Side-chain changes in a nanobody against a sigma24-like protein

A surface rich in lysine and arginine poses a double problem: a binder must accommodate positive charges while covering the hydrocarbon stems that carry them. This site, on a sigma24-like specialized sigma subunit of DNA-directed RNA polymerase, mixed such residues with nonpolar side chains and exposed backbone. All structures and binding outcomes described here were computed, not measured.

Target sequence: MSLETEFLQQIEKHKGVIFKISKMYMDNKNDQEDLFQEIIYQAWKSYPSFQGKSLFSTWLYRVALNTSIVFLRSDKKKINTSDIELSTINKRVENNDVEQQQLELMYKAIQKLGAIDKALIFYYLEDYSGKEIAAQMGITEVNVRVKLTRAKQKLKTLINELITQQ

Starting nanobody sequence: EVQLVESGGGLVQPGGSLTLSCAASGSDFSYYSMAWYRQAPGKKRELVAEILTSESTIYMDSVKGRFTISRDNAKNSVYLQMNSLRAEDTAVYYCAADFEIIPGDEIYHWGQGTLVTVSS

Computed backbone of the complex, before any changes:
Amino acid sequence: MSLETEFLQQIEKHKGVIFKISKMYMDNKNDQEDLFQEIIYQAWKSYPSFQGKSLFSTWLYRVALNTSIVFLRSDKKKINTSDIELSTINKRVENNDVEQQQLELMYKAIQKLGAIDKALIFYYLEDYSGKEIAAQMGITEVNVRVKLTRAKQKLKTLINELITQQ
Amino acid sequence: EVQLVESGGGLVQPGGSLTLSCAASGSDFSYYSMAWYRQAPGKKRELVAEILTSESTIYMDSVKGRFTISRDNAKNSVYLQMNSLRAEDTAVYYCAADFEIIPGDEIYHWGQGTLVTVSS
Repeated sequence: MSLETEFLQQIEKHKGVIFKISKMYMDNKNDQEDLFQEIIYQAWKSYPSFQGKSLFSTWLYRVALNTSIVFLRSDKKKINTSDIELSTINKRVENNDVEQQQLELMYKAIQKLGAIDKALIFYYLEDYSGKEIAAQMGITEVNVRVKLTRAKQKLKTLINELITQQ
Repeated sequence: EVQLVESGGGLVQPGGSLTLSCAASGSDFSYYSMAWYRQAPGKKRELVAEILTSESTIYMDSVKGRFTISRDNAKNSVYLQMNSLRAEDTAVYYCAADFEIIPGDEIYHWGQGTLVTVSS
């Protein structure tokens, strides 16, 4: 099996999570698509160096989050292509949309967090242990526990503020 | 690397107001979340207020409505407007910065602190 074929098969399994990361880091669809493509490119570029010493997902999520943090520093996301698209955003909420509305509020709150807090929240939502998060981020377990506790408290506060603004 | 210098502390009467300032030097100020912490004698350092790079703000419950945190990225500065001061607000106030785009084992970069005393 070629290196390209192996990579594409693995990426297919994880595209949904990569898109989830893109949505956490960018607040509009065009930037989310640009970040998604950049993650795939950086992962492909790095794939020959991946030696299977960890799960593909563990390696990929590190590449994706590092790429996303670098992407936030870039001025490339400052392209303002939208004129006025308010009508598509202000659709009426149906009963079956309650869970979707709660998920959208969570993403809006996550988007207000700093880039490191976003990564901590991602790993937490993916059920990584504090030990695993520490290994992924290159910090101590003690610092993960402190930083994650603070990130979760900030997220709760931001979500509550968004709810009261509705 | 960021360096933080606080100013504006002093003696104030209960019910009074005070504005704390924190000047940051170094590159990339816009990538830092900024916070004010305080520590009274014999107590743990506690978060007072934080302003994120998104400019969203977070306050401890006891200061909500009395204190306002703000930032000016052009001046590399963060401010804490403190109104309706109470004796329990007496503490050393620390400016703190967290670099939001590179993980590190330091939780915050800290200033040296400025003393606020609320006393009649």

Each round altered the parent sequence, meaning the best design up to that point. Numbering runs sequentially along each chain and follows no antibody scheme.

Round 1. The change D105N replaced an aspartate in the binder's CDR3 loop that lay against target I139 and T140 and hydrogen-bonded to N143 and the T140 backbone. The variant scored below the parent sequence and was dropped. It could not be placed reliably on the target. Because asparagine is nearly the same size, the loss of charge or of an accepting oxygen probably mattered.

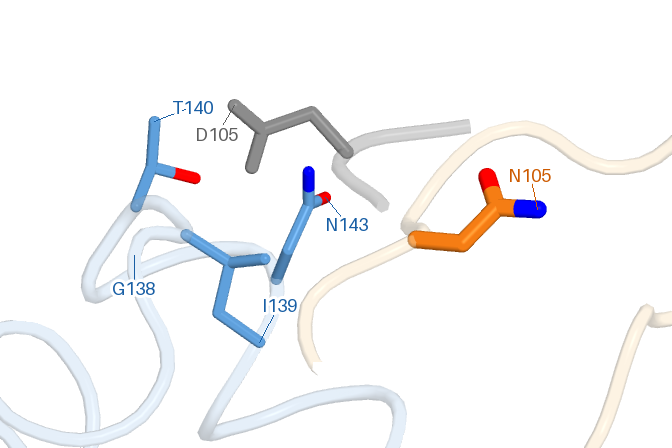
D105N is laid onto the earlier pose, with the old side chain gray, the new one orange, and target I139, T140 and N143 blue. Each close-up shows one of several predicted models, with close polar atoms joined by dashes; the description keeps to bonds found in a majority of the models.

Round 2. I58L in CDR2 was paired with F99N in CDR3. The isoleucine had rested on target K154, while the phenylalanine only grazed target I116. The pair came out far ahead in the prediction and was kept. L58 reached target T157 as well as K154, N99 remained marginal, and binder D105 lost several contacts. Leucine's different branching may have suited the helix better, although neither change was tested alone.

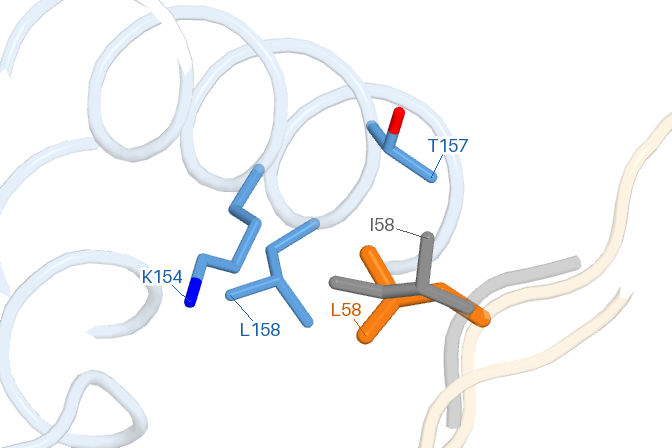
I58L is shown beside target K154, T157 and L158.

Round 3. L58Y altered the leucine lying on target K154 and T157, and Y108D replaced a CDR3 tyrosine hydrogen-bonded to target R150. The result was a much poorer predicted binder. With no dependable model of the complex, either crowding at position 58 or loss of the ring at 108 remained plausible.

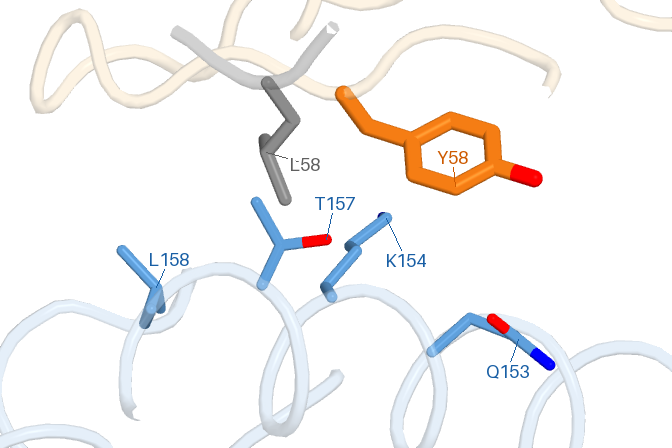
L58Y appears with target Q153, K154, T157 and L158.

Round 4. Two CDR3 aspartates were replaced through D98G and D105R. The first had formed a salt bridge with target K147, the second a backbone hydrogen bond to target N143. This variant scored far below the parent sequence and had no well-defined placement. Removing two negative charges and adding a positive one probably suited the basic surface poorly.

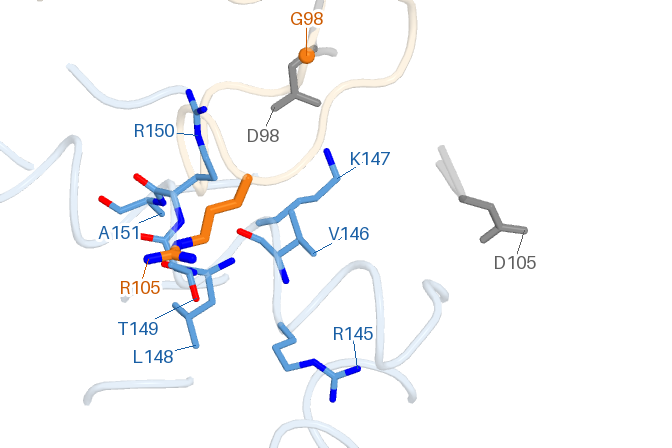
D98G and D105R are overlaid on the earlier pose near target V146, K147 and R150.

Round 5. In CDR2, E50K reversed a charge that had paired with target R150 and K154, while S56D replaced a serine resting on target K112. The combination fell far behind in the prediction, and its position was uncertain. Repulsion of the new lysine was a likely cause, though the aspartate may have contributed.

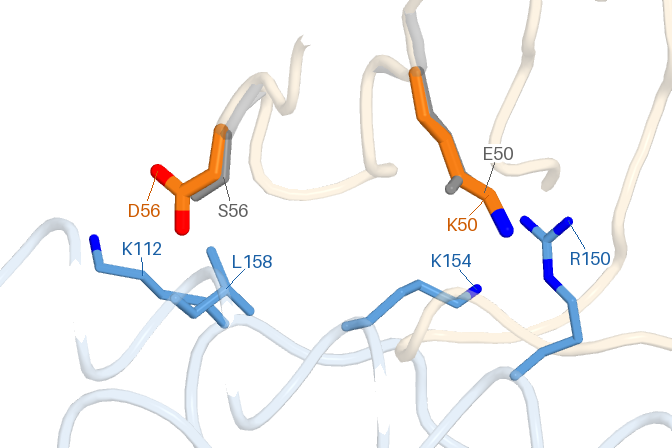
E50K and S56D are set on the earlier pose beside target K112, R150 and K154.

Round 6. L52Y enlarged a CDR2 residue that brushed target K112, L113, K154 and L158, and D105E lengthened the residue whose backbone bonded to target N143. Together they scored far below the parent sequence. No reliable complex emerged, but either larger side chain may have exceeded the available room.

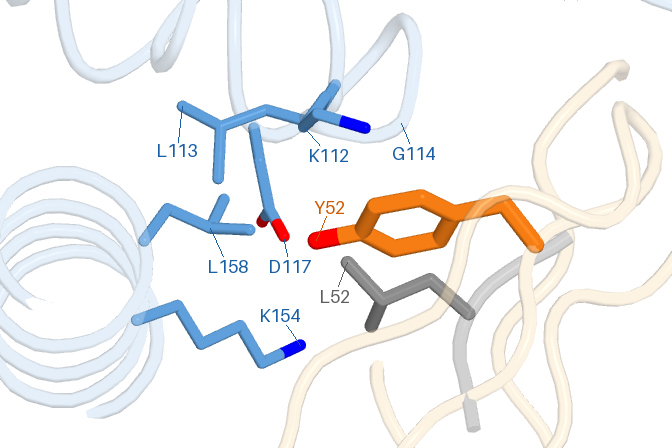
L52Y is shown among target K112, L113, K154 and L158.

Round 7. P103V replaced a CDR3 proline that sat against target I116. The prediction was essentially level, so the parent sequence stayed. Valine touched both I116 and I139 of the target, suggesting that extra nonpolar contact here brought little net benefit.

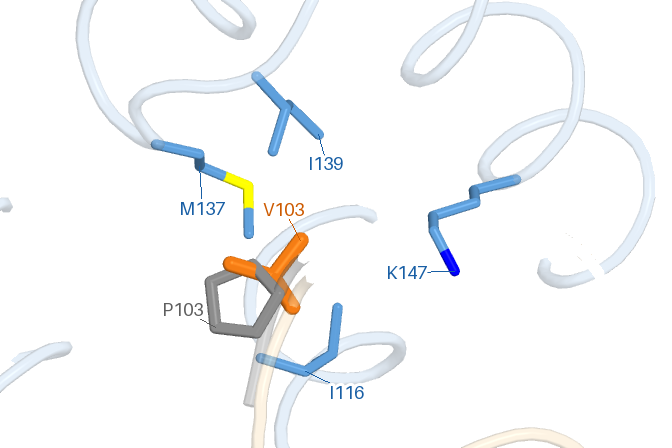
P103V appears beside target I116, M137 and I139.

Round 8. S54E was combined with N99I. The CDR2 serine had nestled against target K112 and hydrogen-bonded to its backbone, whereas the asparagine scarcely reached target I116. This was a far poorer predicted binder, with no trustworthy placement. Glutamate cannot donate a hydrogen bond as serine does, which offered one explanation without excluding an effect of N99I.

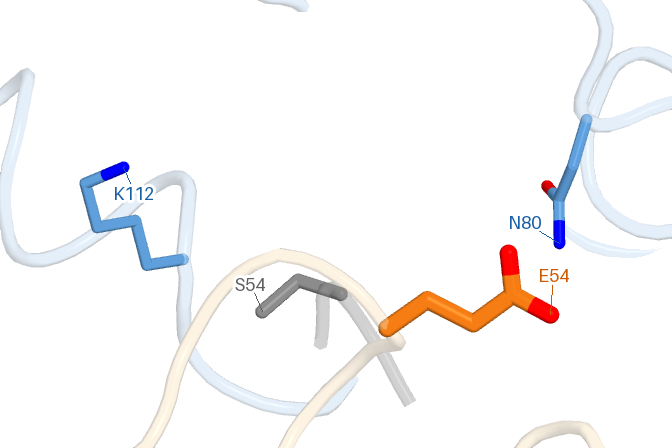
S54E is superimposed on the earlier pose near target N80 and K112.

Round 9. E100D shortened a CDR3 residue that lay on target G114 and made backbone-to-backbone hydrogen bonds with A115 and I116. It scored about the same and was not kept. D100 retained the G114 and I116 contacts but sat near the like charge of target D117. Elsewhere, binder T53 gained a hydrogen bond to target K76, and binder E50 lost its salt bridge to target R150. These effects may have cancelled.

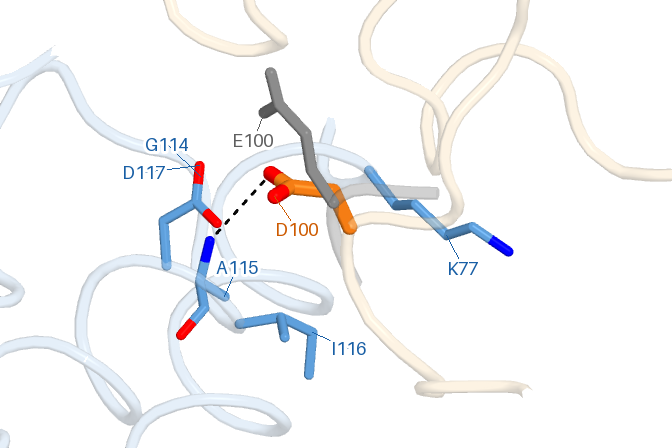
E100D is shown with target G114, A115, I116 and D117.

Round 10. S33Q replaced a CDR1 serine at the fringe of target K154, and D98P replaced the aspartate paired with target K147. The variant came out far behind in the prediction. Its binding geometry was unresolved, but the missing charge, proline's backbone constraint or glutamine's bulk could each have been responsible.

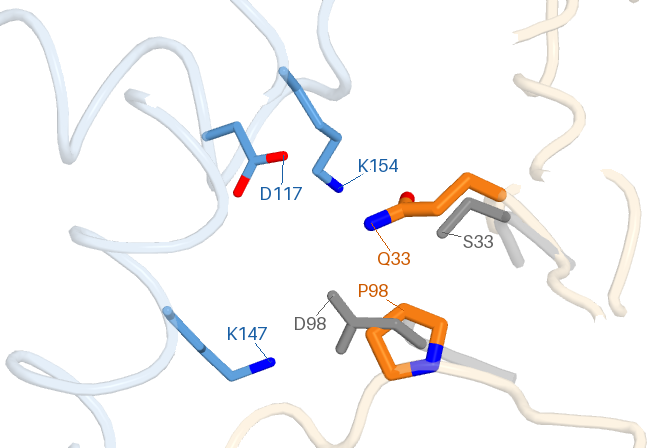
S33Q and D98P are laid onto the earlier pose with target D117, K147 and K154.

Round 11. S30R altered a CDR1 residue with no consistent target contact, and G104S a CDR3 glycine whose backbone bonded to target N143. The pair scored above the parent sequence and was carried forward. R30 just reached target K77, and S104 kept the backbone bond. Binder D105 regained contact with target I139 and hydrogen-bonded to T140, while binder E50 lost its pairing with target R150. Serine may have steadied the loop, but the two changes were never separated.

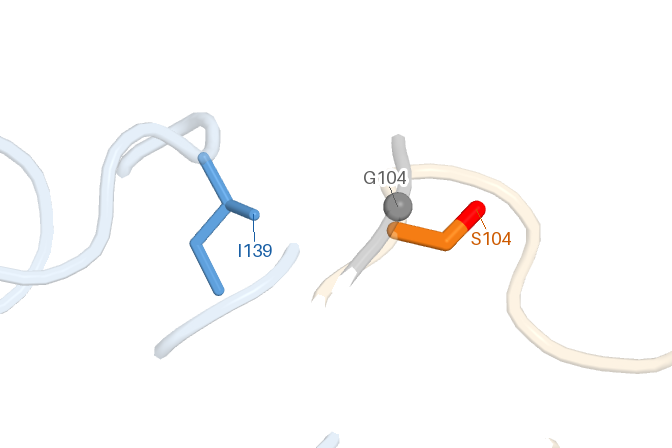
G104S appears near target I139.

Round 12. S54R alone replaced the serine bonded to the backbone of target K112. A much poorer predicted binder resulted. Arginine lay instead against target I79, close to the positive charge of target K118, and binder L58 picked up target L158. The new packing apparently failed to offset repulsion and the lost hydrogen bond.

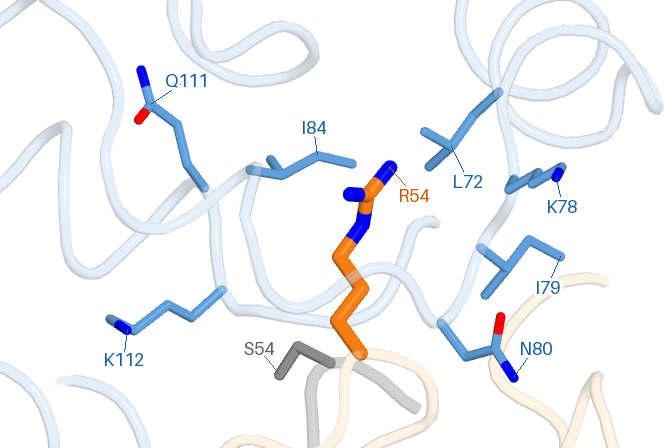
S54R is shown with target I79, N80, Q111 and K112.

Round 13. I101Y replaced a CDR3 isoleucine that leaned on target R73. It came out ahead in the prediction and joined the parent sequence. Tyrosine contacted target I69, L72, R73 and A115, and binder D105 settled against target N143. The broad ring probably covered this largely nonpolar patch more fully.

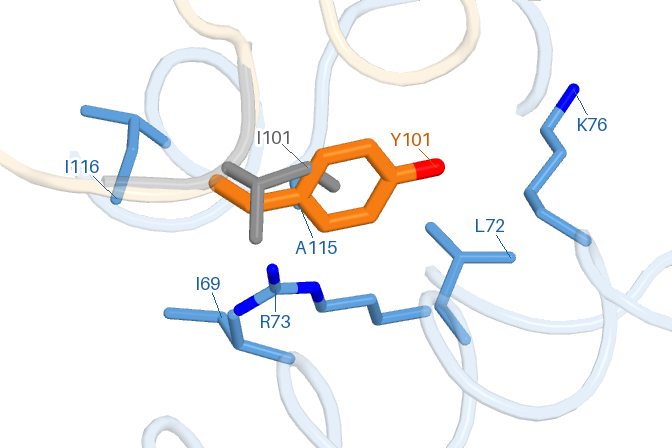
I101Y appears among target I69, L72, R73 and A115.

Round 14. S54D put a short acid in place of the serine engaged with target K112. It scored far below the parent sequence. D54 only skimmed target K76, and binder E100, Y101 and D105 all lost some contact. Since both charges had now fared badly here, the position seemed to depend on a small, neutral hydrogen-bond donor.

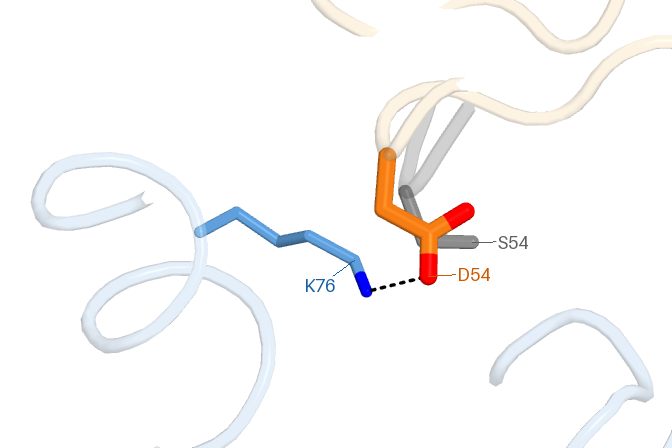
S54D is shown near target K76, with the old binder laid onto the new pose.

Round 15. P103A trimmed the proline resting on target I116. The variant was a better predicted binder and was kept. Alanine touched the same residue, so the contacts did not explain the gain. Freeing the backbone without adding valine's branched bulk may have helped.

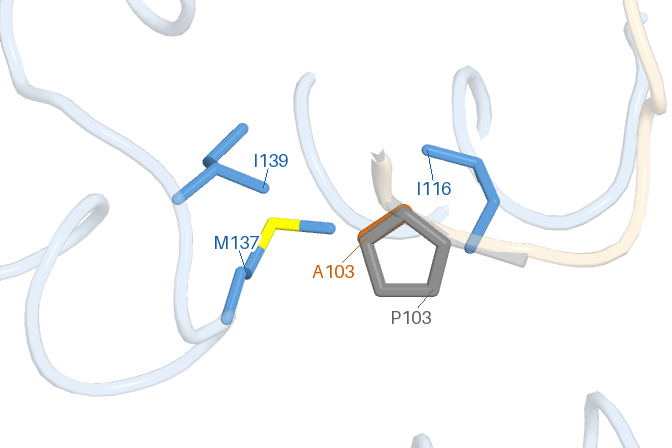
P103A appears beside target I116, M137 and I139.

The best design overall carried S30R, I58L, F99N, I101Y, P103A and G104S. It came out far ahead of the start in the prediction, with a confidently modelled interface.

Final sequence: EVQLVESGGGLVQPGGSLTLSCAASGSDFRYYSMAWYRQAPGKKRELVAEILTSESTLYMDSVKGRFTISRDNAKNSVYLQMNSLRAEDTAVYYCAADNEYIASDEIYHWGQGTLVTVSS

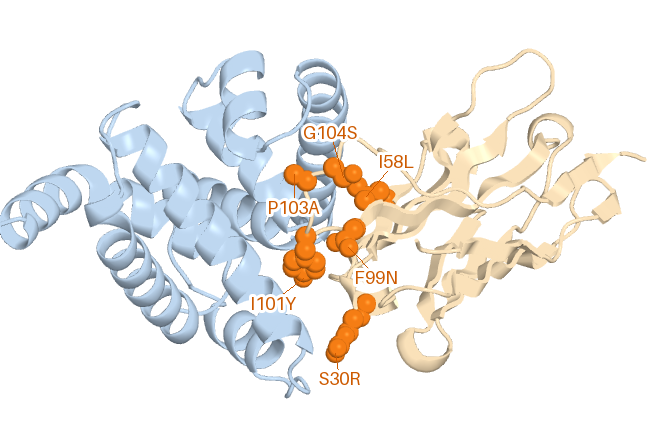
The whole final complex shows the target in pale blue, the binder in pale orange, and side chains that differ from the start as orange spheres.

The predictions favored a CDR3 that combined nonpolar packing with backbone hydrogen bonds. Binder position 101 did better with tyrosine spread across target I69, L72, R73 and A115, and position 103 with a small alanine against target I116. Position 100 bonded through its backbone and accepted either acid. Position 105 favored aspartate for target T140 and N143, and even its amide counterpart did worse.

In CDR2, the predictions favored serine at 54 against the backbone of target K112. Evidence from paired changes, and therefore less certain, supported glutamate at 50 opposite target K154 and leucine at 58 on target K154 and T157. It likewise supported keeping binder Y108 against target R150, and binder D98, although its salt bridge was not among the final contacts.

The changes to avoid were a charge of either sign at 54 and, more tentatively, basic residues in place of the acids at 50 and 105 or bulky rings at 52 and 58. Although the site was positively charged, adding acids was no general route to better predicted binding: each side chain also had to suit the local space and hydrogen-bonding partners.